Side-chain recognition between an antibody Fv and a PqqD family protein

The target was a PqqD family protein from Clostridiaceae, or possibly one domain of it. The binding site combined a helical surface with neighbouring strands and loops, and presented acidic, basic and hydrophobic side chains.

Target sequence: MEVFSMVRNVYKRNILYRIRKLDNRNILFGPSHCLELNELALLIWNNLNGENNTEYLINLIQSQYEEIDKETIEKDILDFIEGLADKNIINACV

Starting antibody Fv: VH: QVQLKQSGPGLVQPSQSLSITCTVSGFLLNLYVIHWVRQSPGKGLEWLGVIYDDGDKDYNTPFTSRLSINKDNSKSQVFFKMNSLQSNDTAIYYCARTSLVLYTYLAYWGQGTLVTVSA VL: DILLTQSPVILSVSPGERVSFSCRASQSIYDDLHWYQQRTNGSPRLLIKYANRLVDGIPSRFSGSGSGTDFTLSINSVESEDIADYYCQQGDQLPYTFGAGTKLELK

Predicted structure:
């Protein structure tokens, strides 16, 4: 799978996964995984709604963190999204 | 271009304190977490603790009473301090970063700091 | 704490041979198992993340498999540059823990 195809993919949260706050931490709970989200990860999660492609998400994040090189943060965002997809925490939309 | 550079090696007397500075480049400390790991002949690779993007911390239980991790986001520096060193604290100490907070693997490692606690 | 048991302690092979490294967890860690290479005088280098995901820039001769408690790192054709120590690490819960390592050497 090429990087360019990943940035055009649209992903949607698996409804079996939800956010809970525990001791001021944001915890993503589901049947197979329990993951702590920082504020950047939570922002990405909230925008994985089946409507926006990955390129849109990268640009949204970049606009809020203009001091970060786009290529650097793009790699980290794509790795995060791929990790969620591999765990079936999000699903690619057809 | 992600780099973690650690302050140099130390010779420490028993019961003294260890201080290591991890200076990072290529990313912002307010967006990523930094883990600390040491490697010793007796216990191999051993996770010591983490400082989160928001400054919160978790320490491995044996070290909670003597370990302090702090950071200065504007200077891109993480400060590792451990008190009351003993001979079995001789190790190479590493700072390391994940790709993002959710990932539980250590993608980028500092060069390591050899710390020797003499008798 | 989750114990990771690596076997064997030493692998001695000829160039071009296939090798496998074993890592077993004391309880299920799902796919939260990561593999590192450490060459003499070097820092650990991440090879495989989440049991089977090859890290960008790592040669395709490396692969990983397993889930739950039983995990394997494989090199399908060993090269001389692969001489190193190999470690597994679980990320399922704090404290993160590492195996004791497997040394790869050439005959």
């Amino acid at each position: 799978m090429e990087v360019f195809s990943m940035v055009r993919n649209v992903y949607k949260r698996n409804i079996l996964y939800r956010i809970r706050k525990l001791d001021n931490r944001n915890i993503l709970f589901g049947p197979s995984h329990c993951l702590e989200l920082n504020e950047l990860a939570l922002l990405i999660w909230n925008n994985l709604n089946g409507e926006n492609n990955t390129e849109y998400l990268i640009n949204l994040i970049q606009s809020q963190y203009e001091e970060i090189d786009k290529e650097t943060i793009e790699k980290d965002i794509l790795d995060f999204i791929e990790g969620l997809a591999d765990k079936n925490i999000i699903n690619a939309c057809v | 271009q992600v780099q973690l550079k650690q302050s140099g090696p130390g010779l420490v007397q028993p019961s003294q304190s260890l201080s290591i500075t991890c200076t990072v480049s290529g990313f912002l400390l307010n967006l990523y977490v930094i883990h600390w790991v040491r490697q010793s002949p007796g216990k191999g690779l051993e996770w010591l603790g983490v400082i989160y993007d928001d400054g919160d911390k978790d320490y491995n239980t044996p070290f909670t009473s003597r370990l302090s991790i702090n950071k200065d986001n504007s200077k891109s520096q993480v400060f590792f301090k451990m008190n009351s060193l003993q001979s079995n604290d001789t190790a190479i100490y590493y700072c390391a970063r994940t790709s993002l907070v959710l990932y539980t693997y250590l993608a980028y490692w500092g060069q390591g700091t050899l710390v020797t606690v003499s008798a | 704490d989750i114990l990771l048991t690596q076997s064997p302690v030493i692998l001695s092979v000829s160039p071009g041979e296939r090798v496998s490294f074993s890592c077993r967890a004391s309880q299920s860690i799902y796919d939260d198992l990561h593999w590192y290479q450490q060459r003499t005088n070097g820092s650990p280098r991440l090879l495989i993340k989440y049991a089977n995901r090859l890290v960008d820039g790592i040669p395709s001769r490396f692969s990983g498999s397993g889930s739950g408690t039983d995990f394997t790192l494989s090199i399908n054709s060993v090269e001389s540059e692969d001489i190193a120590d190999y470690y597994c690490q679980q990320g399922d819960q704090l404290p993160y823990t590492f195996g004791a390592g497997t040394k790869l050497e050439l005959k």

Residues are numbered sequentially along each chain, without a standard antibody scheme. All structures and binding effects described here were computed and would need testing by experiment. Each mutant was compared with the parent, meaning the best design up to that point.

Per the model, heavy-chain L31P with Y52T moved binding downward, and the starting design remained the parent. Heavy-chain Leu31, in CDR-H1, had packed against target Tyr65 and Ile68, while Tyr52, in CDR-H2, had only grazed target Arg25. The mutant could not be placed reliably on the target. Proline may have distorted the loop as well as shortening its hydrophobic reach.

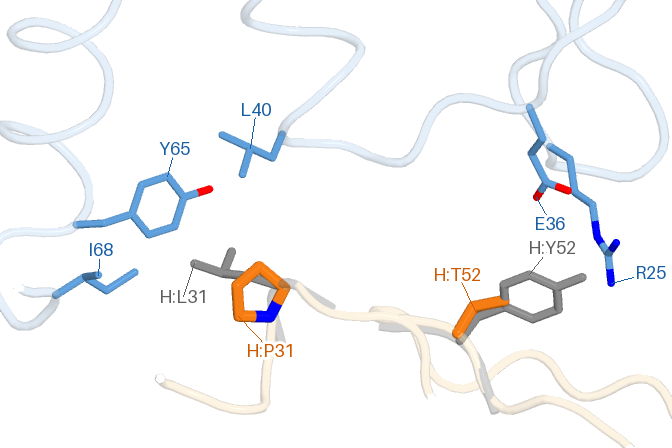
Heavy-chain L31P and Y52T are laid onto the parent's pose near target Arg25, Tyr65 and Ile68, with old side chains gray, new ones orange and target residues blue. Each close-up shows one of several predicted models, with close polar atoms joined by dashes; a bond that most other predictions lack is treated as absent in the text.

Introducing heavy-chain D53G and L102P was predicted to weaken binding, so neither was kept. Heavy-chain Asp53 had lain at the edge of target Asn38 and Glu39, and Leu102, in CDR-H3, had rested on target Glu36 and Phe80. No dependable pose emerged. Glycine loosens a backbone and proline constrains it, so either could have disturbed its loop.

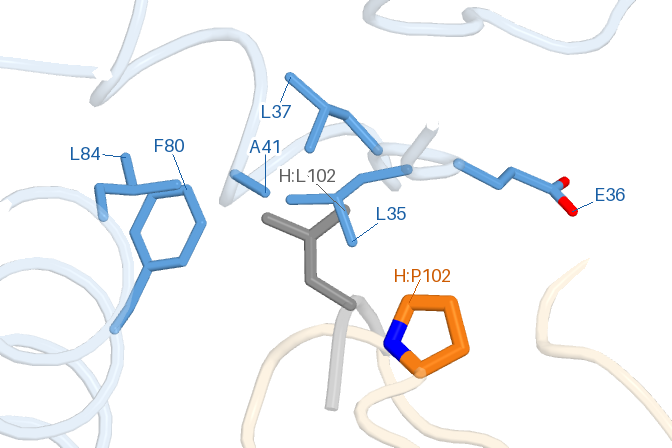
Heavy-chain L102P is shown near target Glu36, Ala41 and Phe80.

By the model's reckoning, the mutant with heavy-chain D53E and light-chain D32N was a stronger binder, and it became the parent. Glutamate, one methylene longer than aspartate, turned a marginal contact into a hydrogen bond with target Asn38. The neutral Asn32 in CDR-L1 brushed target Cys34, where aspartate had made no lasting contact. Heavy-chain Tyr103 also settled against Asn38, while heavy-chain Leu28 left target Ile68. The extra reach plausibly helped, although neither mutation was tested alone.

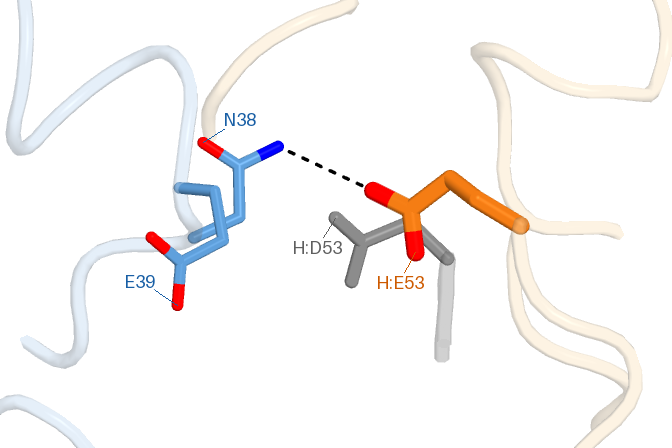
Heavy-chain D53E is shown beside target Asn38 and Glu39.

Computed binding fell steeply after heavy-chain Y103G and Y108F, and both were discarded. In CDR-H3, Tyr103 had covered target Asn38, whereas Tyr108 had scarcely reached target Lys75. The mutant's position on the target was uncertain. Removing an entire aromatic side chain probably cost more than removing a peripheral hydroxyl.

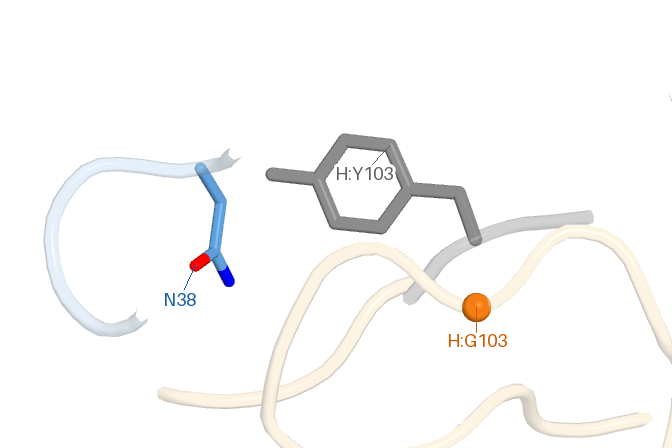
Heavy-chain Y103G is laid onto the parent's pose beside target Asn38.

With heavy-chain L28I, R97M and Y105M, binding was expected to weaken, and the parent stood. Ile28 kept leucine's contact with target Glu67 and added Ile68. In CDR-H3, however, Met97 could not replace arginine's salt bridge to target Asp76, and Met105 lost tyrosine's slight contact with target Asp79. Light-chain Arg53 also lost its salt bridge to target Asp86. The added packing apparently did not repay the lost charge pairing.

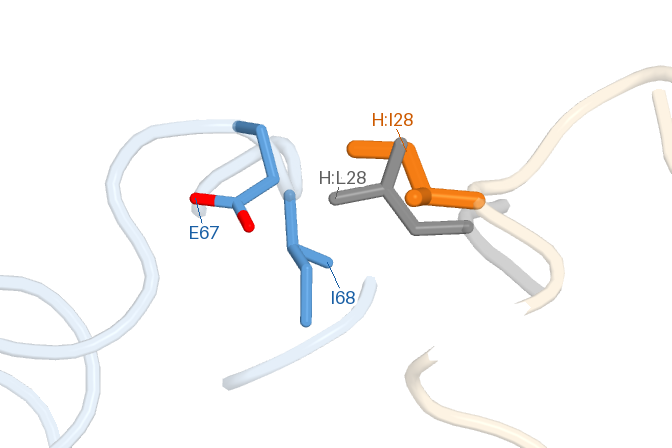
Heavy-chain L28I is shown with target Glu67 and Ile68.

The mutant combining heavy-chain Y105M and light-chain D31N was modelled as a much weaker binder and was dropped. Light-chain Asp31 had formed a salt bridge with target Lys87, which a neutral amide cannot reproduce, while heavy-chain Tyr105 had only skirted target Asp79. No reliable complex was obtained. Since the preceding mutant had held a pose with Y105M, suspicion fell mainly on the lost charge.

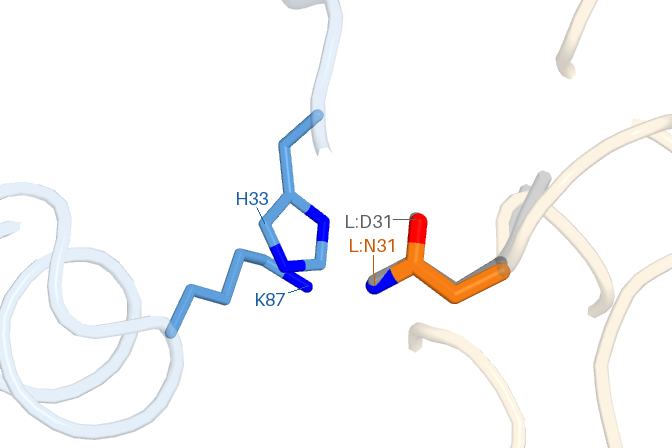
Light-chain D31N is laid onto the parent's pose near target His33 and Lys87.

Heavy-chain V101D with L102P sent predicted binding sharply downward and was not retained. Val101, in CDR-H3, had sat against target Leu40, Ala41 and Phe80, with heavy-chain Leu102 also on Phe80. The model found no convincing pose. A carboxylate is costly to bury among such nonpolar groups, and proline may have compounded the damage.

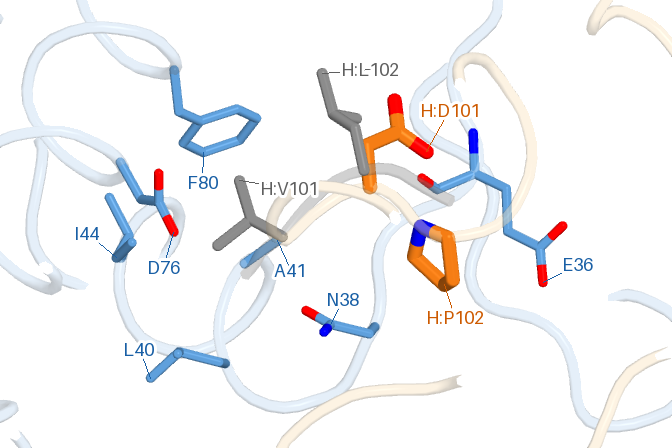
Heavy-chain V101D and L102P are laid onto the parent's pose near target Leu40, Ala41 and Phe80.

Introducing heavy-chain F27Q and D58R was predicted to improve binding, and this mutant became the parent. In CDR-H1, Phe27 had made no persistent contact, but the glutamine amide hydrogen-bonded to target Thr72. Position 58, in CDR-H2, had no steady partner before or after, although the charge reversal may have suited a largely acidic site. Elsewhere, heavy-chain Tyr52 packed against target Arg25, and heavy-chain Tyr108 hydrogen-bonded to target Lys75.

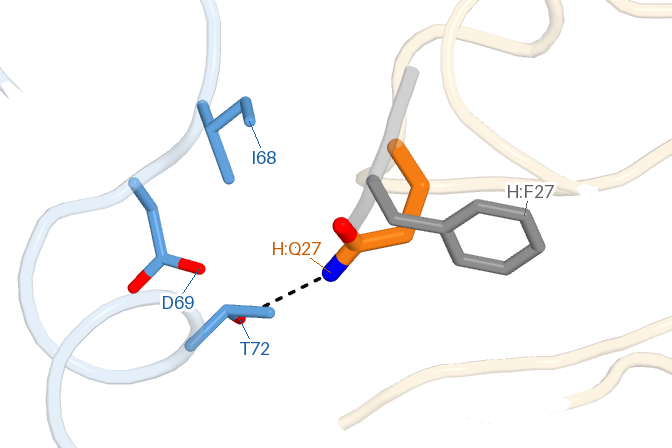
Heavy-chain F27Q is shown with target Ile68, Asp69 and Thr72.

By the model's estimate, the mutant with heavy-chain V101D and light-chain Y30I bound far more weakly, and it was set aside. Asp101 still met target Phe80 but gave up Leu40 and Ala41. Neighbouring heavy-chain Leu100 lost its packing on target Ile68 and its backbone hydrogen bond to target Asp76. In CDR-L1, Ile30 only grazed target Ser32 and His33, where tyrosine had packed. New polar contacts from heavy-chain Leu31 (through its backbone), Tyr32 and Asp54 evidently did not compensate.

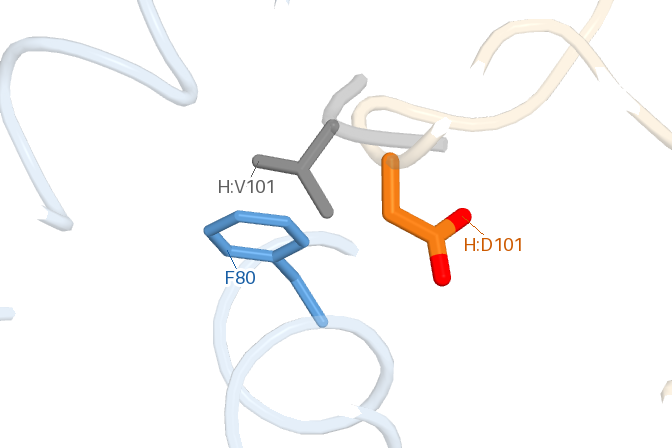
Heavy-chain V101D is shown beside target Phe80, with the parent laid onto the mutant's pose.

After heavy-chain S99T and light-chain Y30I, computed binding moved neither up nor down to any real degree, and the parent was retained. Thr99, in CDR-H3, touched target Asp76 as lightly as serine had. Light-chain Ile30 packed against target His33, though no longer against Ser32. This tolerance of Y30I suggested that V101D had caused most of the preceding loss.

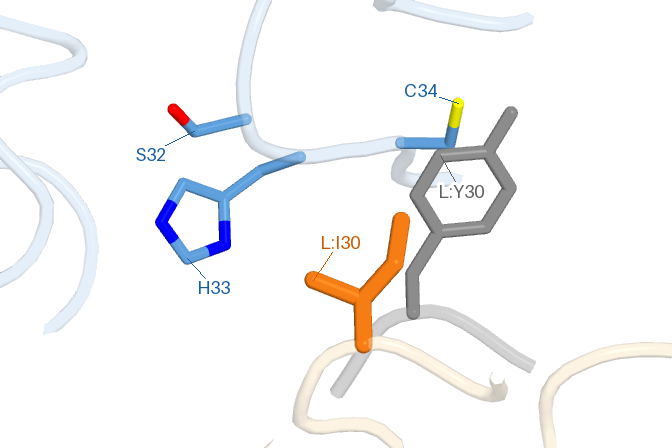
Light-chain Y30I is shown with target Ser32, His33 and Cys34.

With heavy-chain L31N and Y108F, binding was expected to improve, and both passed into a new parent. Asn31 stayed against target Ile68 and exchanged leucine's packing on Tyr65 for a hydrogen bond to Glu67. Phe108, lacking a hydroxyl, lost the bond to target Lys75. Heavy-chain Glu53 regained its hydrogen bond to target Asn38 and heavy-chain Leu100 reached target Ile73, while heavy-chain Leu28 left Glu67. The gain may have come from this wider resettling as much as from either new side chain.

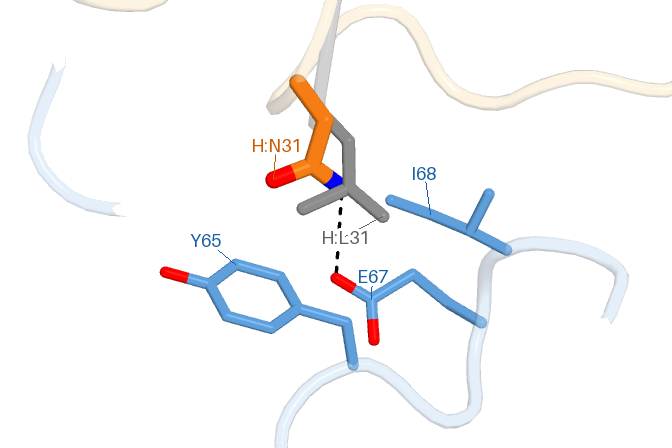
Heavy-chain L31N is shown with target Tyr65, Glu67 and Ile68.

The mutant with heavy-chain Y105N and light-chain D31E was predicted to be a weaker binder and went no further. Heavy-chain Asn105 fell short of target Asp79. Light-chain Glu31 hydrogen-bonded to target His33 and packed against it and Lys87, but the salt bridge to Lys87 was gone. Despite some new contacts elsewhere, the hydrogen bond from heavy-chain Tyr103 to target Asn38 and the salt bridge from light-chain Arg53 to target Asp86 also disappeared. Side-chain length seemed to matter at light-chain 31, even with the charge preserved.

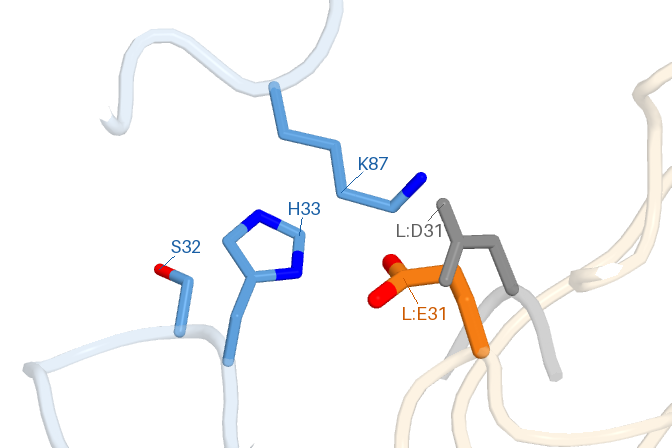
Light-chain D31E is shown with target Ser32, His33 and Lys87.

Per the model, heavy-chain Q27N with light-chain Y50R lowered binding, leaving the parent unchanged. Heavy-chain Gln27 had by then only skimmed target Asp69, and asparagine made similarly faint contacts with Ile68, Asp69 and Thr72. In CDR-L2, Arg50 replaced tyrosine's light contact with target Leu35 and Lys87 by a backbone hydrogen bond involving Lys87. Several contacts were gained elsewhere, so the contacts alone did not explain the decline.

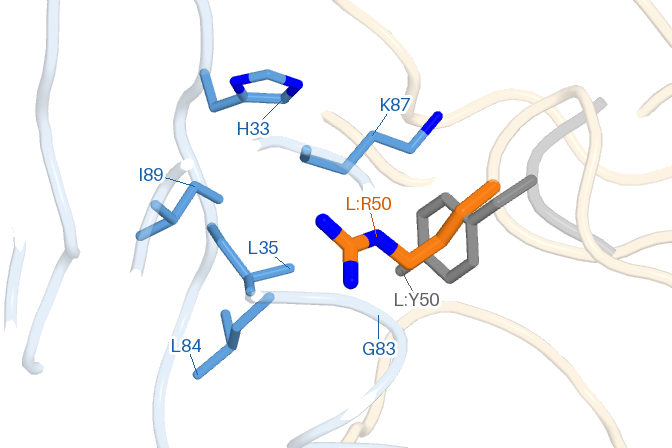
Light-chain Y50R is shown near target His33, Leu35 and Lys87.

Introducing heavy-chain L100T, V101K and L102N was predicted to weaken binding severely, and none was kept. Leu100 had packed against target Ile68, Ile73 and Asp76, with backbone hydrogen bonds to Asn38 and Asp76. Val101 had covered target Leu40, Ala41 and Phe80, and Leu102 had shared Phe80. The mutant had no trustworthy pose, probably because polar and charged groups had replaced the whole hydrophobic tip of CDR-H3.

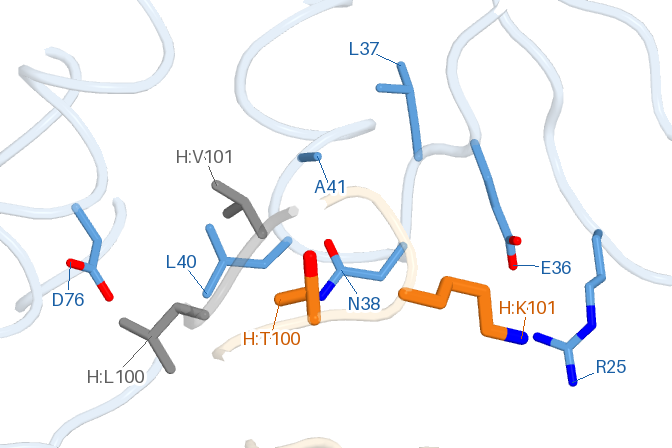
Heavy-chain L100T and V101K are laid onto the parent's pose near target Asn38, Leu40, Ala41 and Asp76.

By the model's reckoning, heavy-chain R97L with light-chain D31E and Y50H made a far weaker binder, which was discarded. Leu97 lost arginine's already faint contact with target Asp76. Glu31 again failed to form aspartate's salt bridge with target Lys87, only brushing it and His33, and His50 grazed Lys87 without reaching Leu35. Renewed contacts from heavy-chain Gln27 and Leu28 did not make up the deficit. The broken salt bridge was the clearest loss, though its share could not be separated.

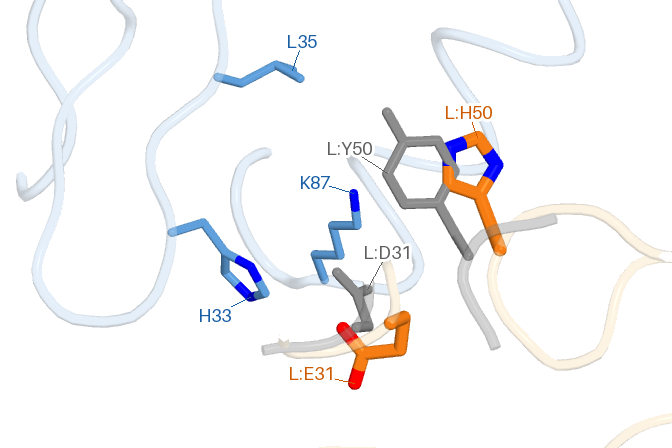
Light-chain D31E and Y50H are shown with target His33, Leu35 and Lys87.

Modelled binding dropped markedly after heavy-chain S99Y and light-chain K49S, and the parent stood. The framework residue Lys49 had formed a salt bridge with target Asp79, which the short, neutral serine could not supply. Tyr99 added bulk near target Asp76 and Asp79 without a firm interaction. Heavy-chain Tyr103 lost its hydrogen bond to target Asn38, although heavy-chain Leu28 and light-chain Tyr50 gained packing. Both lost charge pairing and crowding were plausible causes.

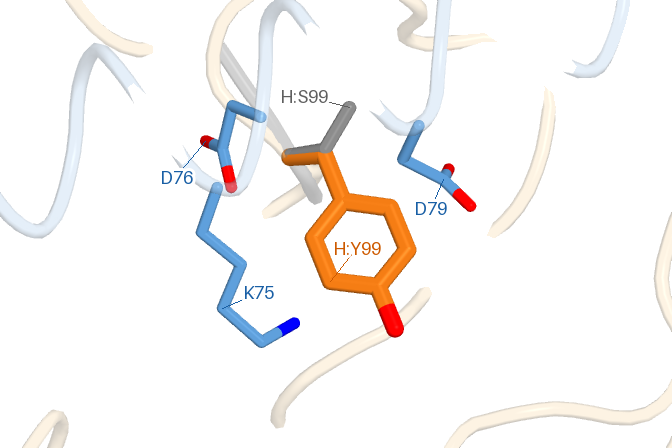
Heavy-chain S99Y is shown with target Lys75, Asp76 and Asp79.

When heavy-chain V101D and light-chain Y30I were introduced into this later parent, binding was again expected to weaken greatly, and both were rejected. Val101 had still occupied target Leu40, Ala41 and Phe80, and Tyr30 had rested on target Ser32. This time the pose was uncertain. The intervening mutations had apparently not made the hydrophobic patch any more hospitable to a charge.

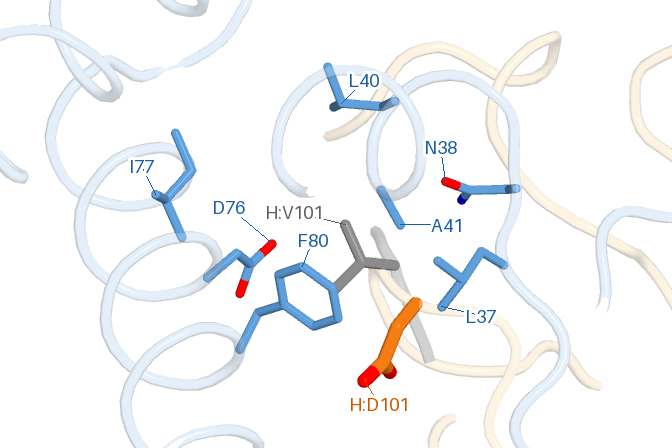
Heavy-chain V101D is shown near target Leu40, Ala41 and Phe80.

The mutant with heavy-chain N31L, K57T and T98G was computed to be a stronger binder and became the parent. The restored Leu31 gave up the hydrogen bond to target Glu67 and packed against Tyr65 and Ile68. Positions 57, in CDR-H2, and 98, in CDR-H3, had no steady target contact before or after, so any effect was probably indirect. Heavy-chain Leu28 returned to Glu67, and heavy-chain Ser99 packed against target Asp76. Heavy-chain Glu53 and Tyr103 lost their hydrogen bonds to target Asn38, with Tyr103 bonding to target Glu36 instead. Because opposite exchanges at position 31 had both accompanied gains, neither residue was shown to be superior.

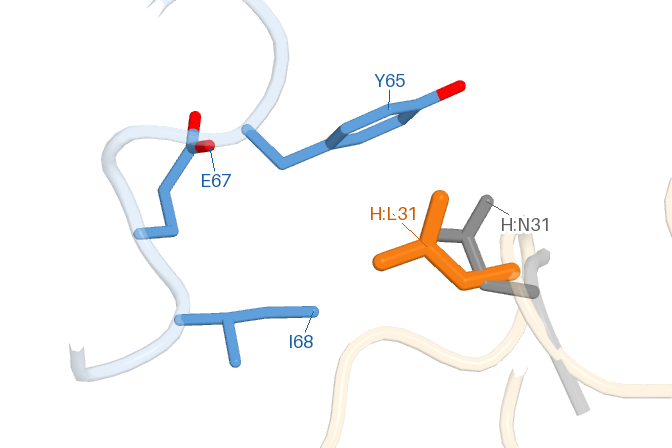
Heavy-chain N31L is shown with target Tyr65, Glu67 and Ile68.

That mutant was the best design overall, with a confidently modelled interface and predicted binding far stronger than at the start. It carried heavy-chain F27Q, D53E, K57T, D58R, T98G and Y108F, together with light-chain D32N. In its modelled complex, heavy-chain Arg58 formed a salt bridge with target Asp23, and light-chain Asn32 hydrogen-bonded to the backbone of target Cys34.

Final antibody Fv: VH: QVQLKQSGPGLVQPSQSLSITCTVSGQLLNLYVIHWVRQSPGKGLEWLGVIYEDGDTRYNTPFTSRLSINKDNSKSQVFFKMNSLQSNDTAIYYCARGSLVLYTYLAFWGQGTLVTVSA VL: DILLTQSPVILSVSPGERVSFSCRASQSIYDNLHWYQQRTNGSPRLLIKYANRLVDGIPSRFSGSGSGTDFTLSINSVESEDIADYYCQQGDQLPYTFGAGTKLELK

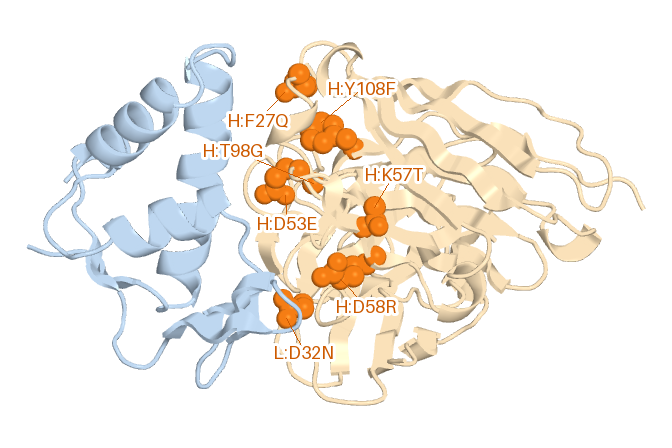
The final complex is shown with the target pale blue, the binder pale orange and side chains that differ from the start as orange spheres.

For this target, the predictions favored a hydrophobic CDR-H3 tip surrounded by matched charges. Heavy-chain Leu100, Val101 and Leu102 supplied aliphatic side chains for target Leu40, Ala41, Ile68, Ile73 and Phe80, and heavy-chain Tyr103 laid an aromatic ring over target Glu36 and Asn38. Around them, light-chain Lys49 and Arg53 offered positive charges to target Asp79 and Asp86, while light-chain position 31 was best served by a short acid facing target Lys87. Heavy-chain position 31 accepted leucine or asparagine against target Ile68, and light-chain position 30 accepted tyrosine or isoleucine.

The predictions disfavored charged or polar residues in the hydrophobic tip, above all aspartate at heavy-chain 101. Mutants also fared poorly when they put proline at heavy-chain 31 or 102, removed the ring at heavy-chain 103, replaced heavy-chain Arg97 or Tyr105, or altered light-chain Asp31, Lys49 or Tyr50. Since the mutations always came in groups, these preferences were inferences, firmest where the same pattern recurred.